Mutating a minibinder against phosphoglycerate mutase

The target is phosphoglycerate mutase from Desulfovibrio vulgaris.

Target sequence: MGVPTFETTDTPEKNASCAVILLRHAATTGGEGRAIGRTPLPLSPEGLRQAAALCKVMRQCRPAALYASPASRARDTLGPLLDECTVHLIDDMDEIDMGQWDGRTFDSIRQREPEQYNRRGRDMAHFRIPGGETFADVQRRVMTAVRHMAQGPRPAVCITHAGCLRVVACTLTRTPLEDLMSFRFSHLHGLAMTGPSSALHLEKADVTLEDLPSLL

Starting binder sequence: MLRLPSRKMKITFIRPDGAKSVAKRDEEGNLVIYRDPPNSIPEEEFERHKKILEEAFEEAVELRQRFGDLE

A model of the two together, with the target as the first chain:
């Protein structure tokens, strides 16, 4: 119980250290050009190497809490960590429900449902995919989940999806949700946030595996 | 590769209200899945959690071998 622990851990600025880190799952195969929400996809060979790299980092620099989307691609990104750590699966961190579009190519959707396809393009935030969600729905459930994670042990890491990262980025940067596609996240890239759970703010906009040791 | 201790291994399915489906191995290595608190999760939802939790445990074993090969 060294000299600086109580002063450094109890100050508001020290408690403003990283609260939640969200990372996109590792690379998959079979999803190119398709509307992927809930359709399971396996990790690609590159995705397996990415997951192994994450596992090495996390064994050395463990978060206080570890979460994942229940999707198999998010679970697989954690690899052996599922067998080594306490992991919490959270439904609200799953990708947008693509409903009747799930698994279909965007070319097929455009060809067979051109009016719905074009309507989505004009209103990304509020267009409801038939039988699925809107991005506004996703933003609400994801931000609820993020605030819950921020109320738990910090820092937390959550493996999630590009759609989830985009809606969080919109919230934290006060960007209109209609512009969510302007945010791009490579596999195992993400964002970090801090602050009180009721007023989270962006700490780092493009988190990589290299950044994790300094954030954890 | 040295097998890591499994008695710390725990995967939960956590709900917004804080209730969770918990999967872990007992001292004999058997997979045990239960609701915490008891009866806090409707049966149909719990069965969905169980299926996913069972898959996650099987995948973790498989991926440990694959990751060992990559190292």
């Amino acid at each position: 119980m060294g000299v600086p622990t109580f002063e450094t851990t109890d100050t508001p600025e020290k408690n403003a250290s990283c609260a939640v880190i969200l990372l996109r799952h590792a690379a998959t195969t079979g999803g190119e050009g398709r509307a992927i929400g809930r359709t399971p996809l396996p990790l690609s060979p590159e995705g397996l190497r990415q997951a192994a790299a994450l596992c090495k980092v996390m064994r050395q620099c463990r978060p206080a809490a570890l979460y994942a989307s229940p999707a198999s691609r998010a679970r697989d990104t954690l690899g052996p960590l599922l067998d080594e750590c306490t992991v919490h699966l959270i439904d609200d961190m799953d990708e947008i429900d693509m409903g009747q579009w799930d698994g279909r190519t965007f070319d097929s959707i455009r060809q067979r449902e051109p009016e719905q396809y074009n309507r989505r393009g004009r209103d990304m935030a509020h267009f409801r995919i038939p039988g699925g969600e809107t991005f506004a729905d996703v933003q609400r459930r994801v931000m609820t989940a993020v605030r819950h994670m921020a109320q738990g042990p910090r820092p937390a890491v959550c493996i999630t999806h590009a759609g989830c990262l985009r809606v969080v980025a919109c919230t934290l940067t006060r960007t209109p949700l209609e512009d969510l596609m302007s945010f791009r996240f490579s596999h195992l890239h993400g964002l970090a946030m801090t602050g009180p759970s009721s007023a989270l703010h962006l700490e780092k906009a493009d988190v990589t595996l290299e950044d994790l040791p300094s954030l954890l | 590769m040295l097998r890591l201790p499994s008695r710390k291994m725990k995967i939960t399915f956590i709900r917004p209200d804080g209730a969770k489906s918990v999967a872990k191995r007992d001292e004999e290595g058997n997979l045990v899945i239960y609701r915490d608190p008891p009866n806090s999760i409707p049966e149909e939802e719990f069965e969905r959690h169980k299926k996913i939790l069972e898959e996650a445990f099987e995948e973790a074993v498989e991926l440990r071998q694959r990751f060992g090969d990559l190292e």

All structures and binding outcomes described here are computed predictions rather than measurements.

1. Q: Compare the A56G variant with the starting design: which is predicted to bind more tightly?

A: The starting design. Ala56, in the binder's helix, only grazes target Arg75 and Leu82, as does glycine. Elsewhere, binder Met9 loses contact with target Leu82, and binder Phe67 with target Ala52. Glycine makes helices more flexible, which may unsettle this face of the binder. Ala56 stays.

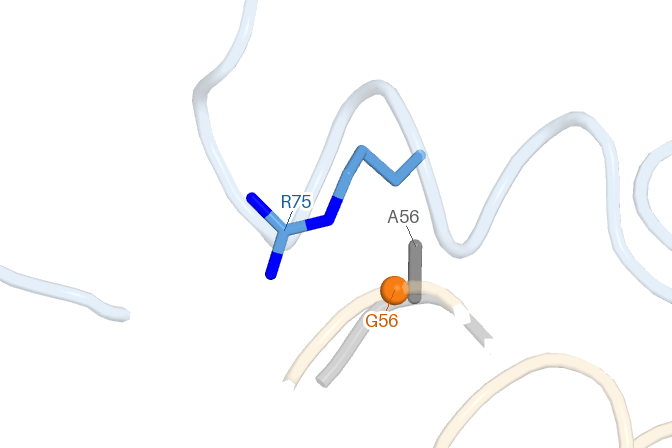
A56G near target Arg75, with the old side chain in gray, the new one in orange and the target's residues in blue. Throughout, dashed lines are the polar contacts of just the one model drawn; the text follows the consensus of the predictions, so the two can differ.

2. Q: What's the verdict on T12K+R64Q?

A: Very unfavourable, with far weaker predicted binding. Binder Thr12, in the first strand, makes backbone hydrogen bonds with target Val87 and Leu89 and also hydrogen-bonds to His88. Binder Arg64, in the helix, rests against target Pro80 and forms a salt bridge with Asp83. The variant cannot be placed reliably on the target, so its contacts are unknown. Either mutation could be responsible, and both are dropped.

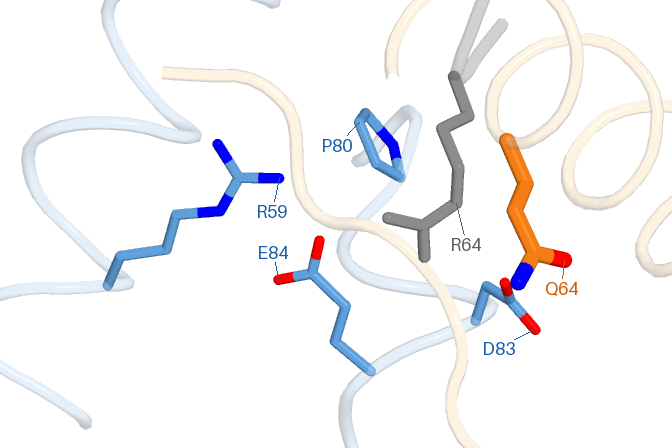
R64Q, with the variant laid onto the earlier design's pose, beside target Arg59, Pro80, Asp83 and Glu84.

3. Q: Is it correct to say that F13L+I14S outperforms the best design so far?

A: No; predicted binding is on par. In the binder's strand, Phe13 lies against target Pro70, Leu89 and Asp91, while leucine keeps only Leu89. Serine gives up Ile14's contact with target His88 and its backbone bond to Leu89. Meanwhile binder Arg25 and Phe57 engage target Asp83, which may offset those losses. Neither mutation is kept.

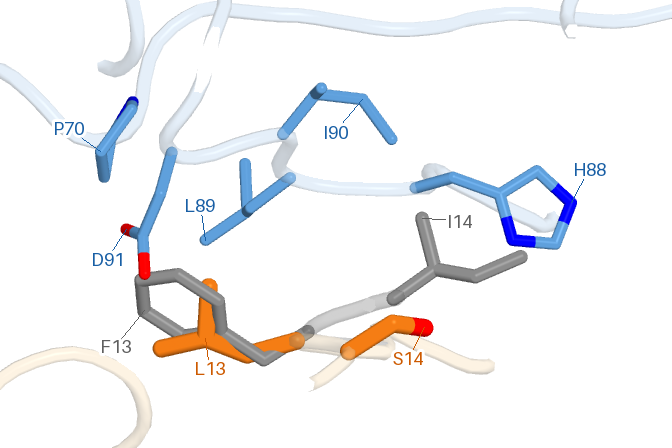
F13L+I14S with target Pro70, His88, Leu89, Ile90 and Asp91.

4. Q: What happens to affinity when I11F+I52W is introduced?

A: Predicted affinity falls sharply. Ile11, in the binder's strand, nestles against target Leu82 and Leu89, and Ile52, in its helix, leans on target Arg75. No trustworthy arrangement of the complex emerges for the variant. The aromatic rings may be too bulky for these sites, although their separate effects are unknown. Both isoleucines stay.

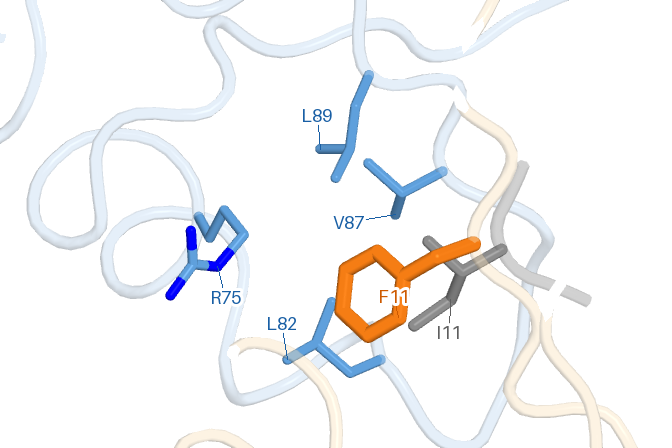
I11F with target Arg75, Leu82, Val87 and Leu89.

5. Q: What is the net effect on binding of I14L?

A: A predicted net gain. Like isoleucine, leucine at this strand position sits against target His88 and makes a backbone hydrogen bond with Leu89, so the contacts do not explain the gain. Leucine branches farther from the backbone and may simply fit more comfortably. I14L is carried forward.

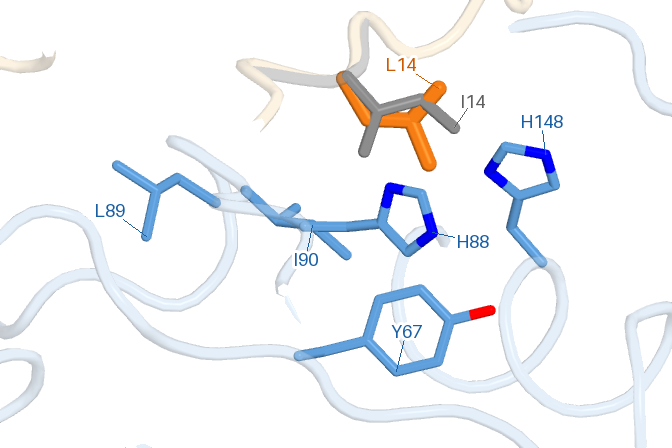
I14L with target Tyr67, His88, Leu89, Ile90 and His148.

6. Q: Tighter or looser binding after K10E?

A: Tighter, by prediction. Lysine and glutamate at this strand position both touch target Thr86 and bond to the backbone of Val87. The differences lie nearby: binder Met9 trades target Leu82 for Glu84, binder Leu14 reaches target Ile90, and binder Arg64 no longer presses against target Asp83. A small shift in seating may matter here, since the glutamate finds no charged partner on the target. K10E is kept.

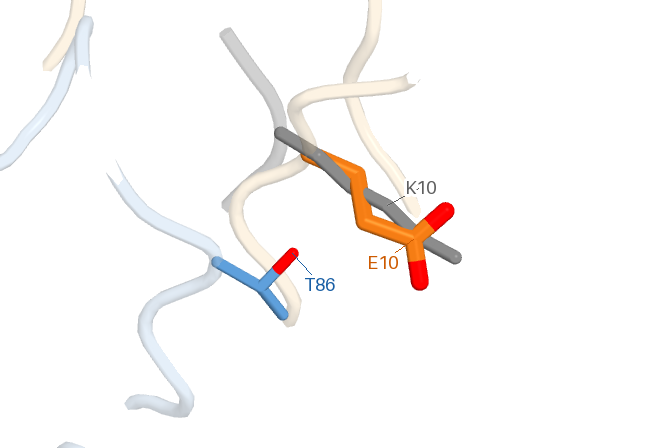
K10E beside target Thr86.

7. Q: Compare the P5K variant with the best design so far: which is expected to bind more tightly?

A: Neither; they look equivalent. Position 5 lies in the loop before the binder's first strand, where neither proline nor lysine makes lasting contact with the target. That probably explains why a rigid ring and a flexible, charged side chain serve equally well. Pro5 stays.

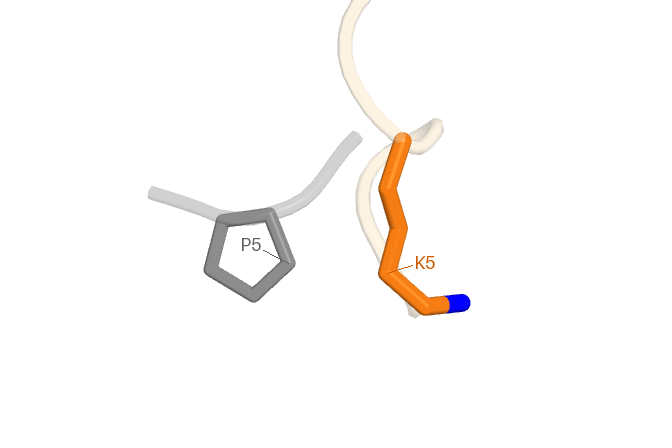
P5K, with the old binder laid onto the new pose and no target residue close enough to draw.

8. Q: What's the verdict on M9G+Q65E?

A: Favourable: predicted binding improves. Met9, in the loop leading into the binder's strand, lies against target Glu84 and Cys85, whereas glycine makes a backbone hydrogen bond with target Asp83. Its neighbours join in: binder Arg7 settles against Asp83, binder Lys8 bonds to that residue's backbone, and binder Glu10 bonds to the backbone of target Cys85. Glycine's small size and flexibility plausibly let the backbone pairing extend. Helix position 65 has no persistent target contact before or after, but neither mutation is tested alone, so the credit belongs to the pair. Both are carried forward.

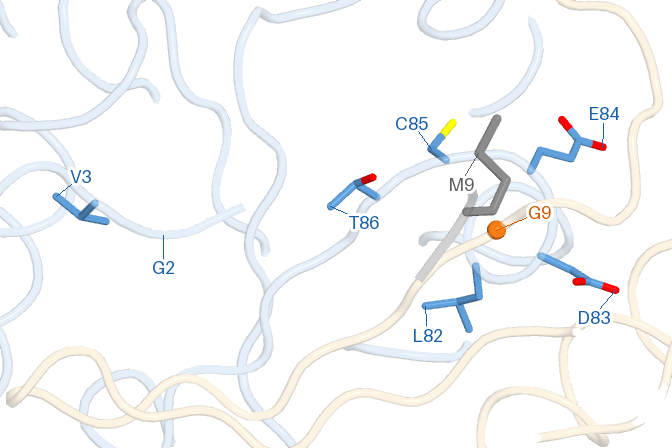
M9G with target Gly2, Val3, Leu82, Asp83, Glu84, Cys85 and Thr86.

9. Q: Is it correct to say that K8P+E71A outperforms the best design so far?

A: No; computed binding is on par. Proline, which has no backbone amide hydrogen, loses the bond between binder Lys8 and target Asp83, and binder Arg7 also comes away from Asp83. At the binder's far end, alanine removes Glu71's faint contact with target Lys56. These outlying contacts appear dispensable. The pair is not adopted.

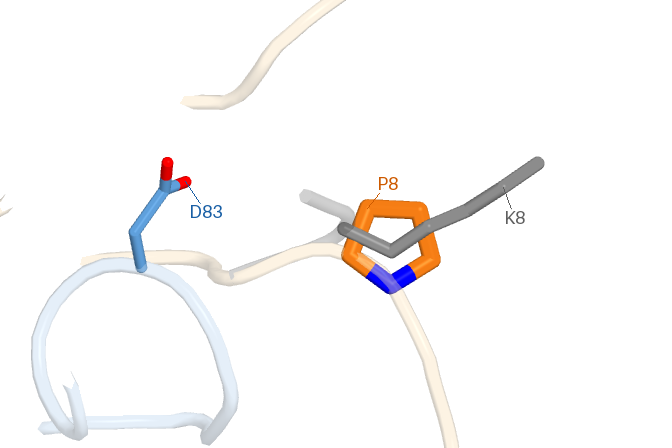
K8P beside target Asp83.

10. Q: What happens to affinity when E10K is introduced?

A: Predicted affinity holds steady. The restored lysine keeps the strand's backbone bonds to target Cys85 and Val87, although binder Leu14 loses touch with target Ile90. Glutamate's earlier advantage therefore seems to depend on context, and may fade once M9G+Q65E is present and the pairing is longer. Glu10 stays.

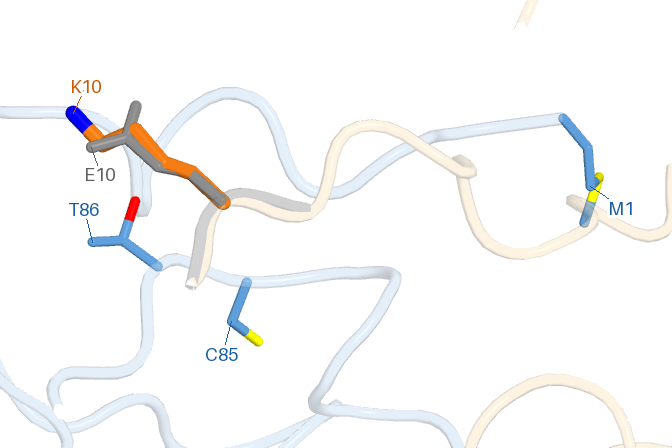
E10K with target Met1, Cys85 and Thr86.

11. Q: What is the net effect on binding of E55K?

A: No net effect is predicted. Glu55, in the binder's helix, forms a salt bridge with target Arg75, which lysine merely brushes. A close approach of like charges, binder Arg64 and target Arg59, also disappears and may compensate. Binder Glu59 pairs with Arg75 too, perhaps making Glu55's bridge redundant. The mutation is left out.

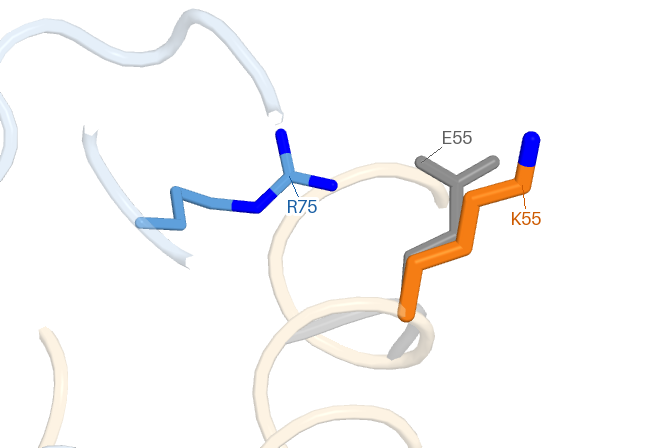
E55K beside target Arg75.

12. Q: Tighter or looser binding after E71A alone?

A: Neither, really, in the prediction. The binder's last residue, Glu71, only skims target Lys56, and alanine has no stable contact. An exposed charge at a mobile chain end often contributes little, which also fits the result for K8P+E71A. Glu71 stays.

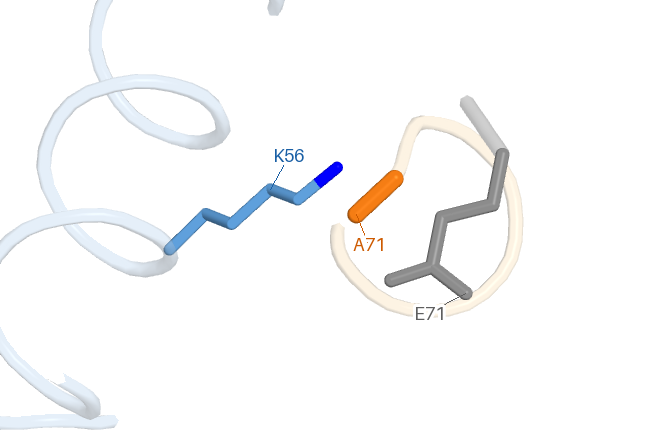
E71A beside target Lys56.

13. Q: Compare the L70A variant with the best design so far: which is modelled to bind more tightly?

A: Neither; they come out alike. Leu70, at the end of the binder's helix, has glancing contact with target Leu48, Arg49 and Ala52. Alanine loses this, and binder Phe67 slips off target Gly79. The leucine probably buries too little surface to matter much. L70A is not kept.

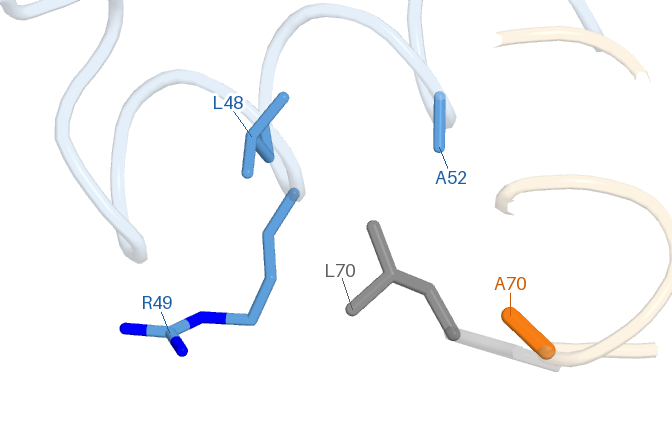
L70A with target Leu48, Arg49 and Ala52.

14. Q: What's the verdict on A56Y?

A: Strongly unfavourable, with much weaker predicted binding. Tyrosine presses against target Arg75 and Leu82, which alanine hardly reaches, but binder Arg7, Lys8 and Gly9 all lose their hold on target Asp83. Binder Glu45 also comes close to target Asp91, another negative charge. New contacts by binder Arg64 and Phe67 do not make up the difference. The ring may act as a wedge that shifts the binder. Together with A56G, this suggests a site suited to a small residue that supports the helix, and Ala56 stays.

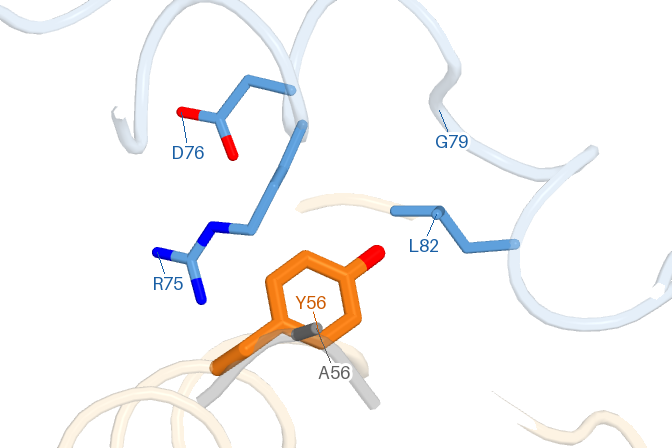
A56Y with target Arg75, Asp76, Gly79 and Leu82.

15. Q: Is it correct to say that F67L outperforms the best design so far?

A: No; the two are predicted to bind similarly. Phe67, in the binder's helix, covers target Ala51, Ala52, Cys55, Gly79 and Pro80. Leucine gives up Cys55 and Gly79 but picks up target Leu48. This largely nonpolar patch seems to accept either hydrophobic side chain without needing an aromatic ring. Phe67 is retained.

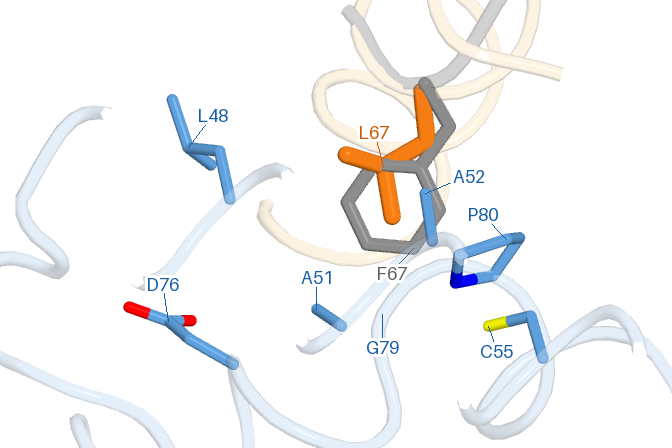
F67L with target Leu48, Ala51, Ala52, Cys55, Asp76, Gly79 and Pro80.

16. Q: What happens to affinity when I11L is introduced?

A: Expected affinity stays level. Binder Ile11 touches target Leu82 and Leu89, while leucine touches Val87 and Leu89. Exchanging one hydrophobic partner for another, with no added bulk in the strand, appears to be an even trade. Ile11 stays.

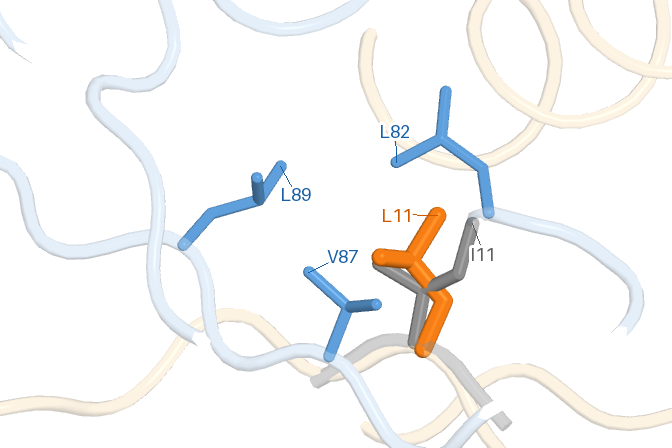
I11L with target Leu82, Val87 and Leu89.

17. Q: What is the net effect on binding of R3E?

A: None is predicted. Position 3 is in the binder's opening loop, and neither arginine nor glutamate engages the target consistently. The reversed charge is presumably too far from the interface to be felt. Arg3 stays.

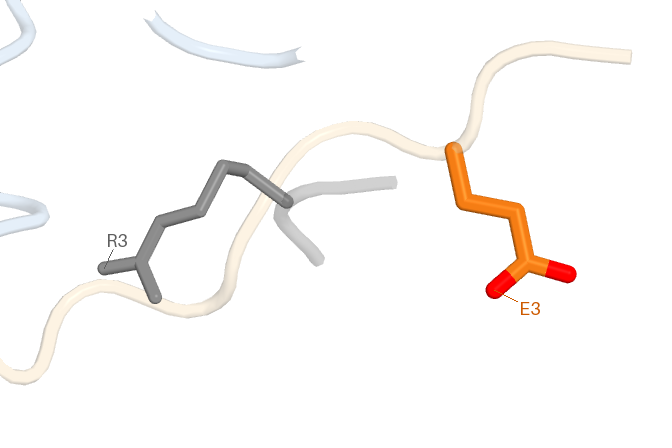
R3E, with the old binder laid onto the new pose and no target residue near enough to draw.

18. Q: Tighter or looser binding after L2S+I11L?

A: Neither, as computed. Binder loop position 2 has no settled target contact as leucine or as the smaller, polar serine. In the strand, Leu11 again exchanges target Leu82 for Val87 while keeping Leu89. The result matches I11L alone, suggesting that L2S adds little. Neither mutation is kept.

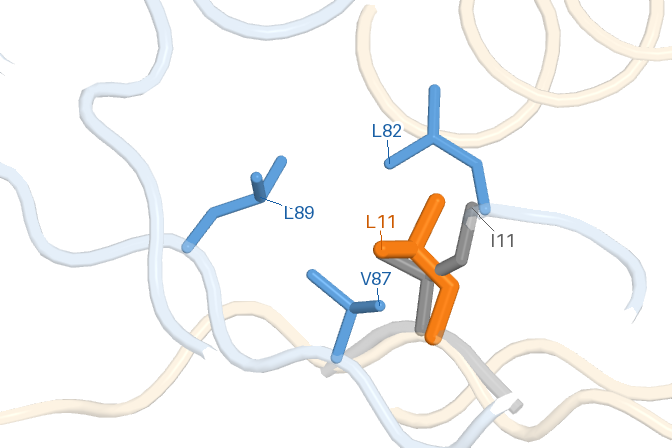
I11L in the L2S+I11L variant, with target Leu82, Val87 and Leu89.

Q: Which design is best overall?

A: The one from variant 8, carrying M9G+K10E+I14L+Q65E. It is predicted to bind far better than the starting design, and its interface is modelled with confidence.

Final binder sequence: MLRLPSRKGEITFLRPDGAKSVAKRDEEGNLVIYRDPPNSIPEEEFERHKKILEEAFEEAVELRERFGDLE

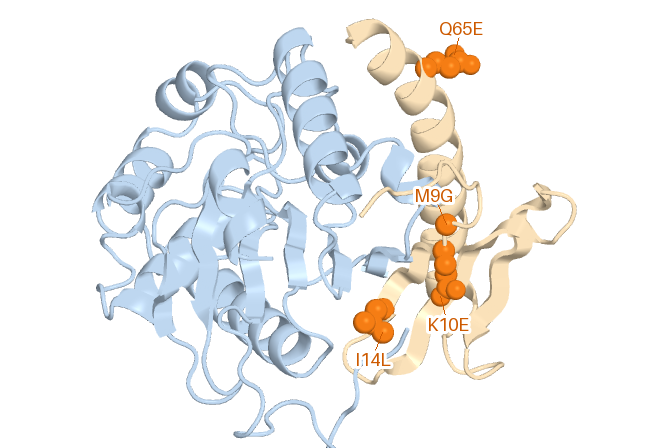
The whole final complex, with the target in pale blue, the binder in pale orange and the side chains that differ from the start as orange spheres.

Q: What does this target want from a binder?

A: The predictions favour a binder loop and strand whose backbone pairs along the target from Asp83 to Leu89. Gly9, introduced together with Glu65, accompanies the longer pairing. Binder position 10 then accepts glutamate or lysine, position 11 takes isoleucine or leucine, and position 14 does better with leucine than isoleucine. Binder Thr12 bonds to target His88, and binder Phe13 covers target Pro70 and Leu89.

Along the binder's helix, the favoured design has a small Ala56, hydrophobic Ile52, Ala60 and Leu63 against the target stretch from Arg75 to Asp83, and phenylalanine, or equally leucine, at 67. Binder Arg48 pairs with target Asp91, binder Glu55 and Glu59 with target Arg75, and binder Arg25 and Arg64 with target Asp83 and Glu84, respectively. The Glu55 bridge appears dispensable, and the mutations tried near either end of the binder make little predicted difference.

The predictions argue against glycine and especially tyrosine at binder position 56, and against the combinations I11F+I52W and T12K+R64Q.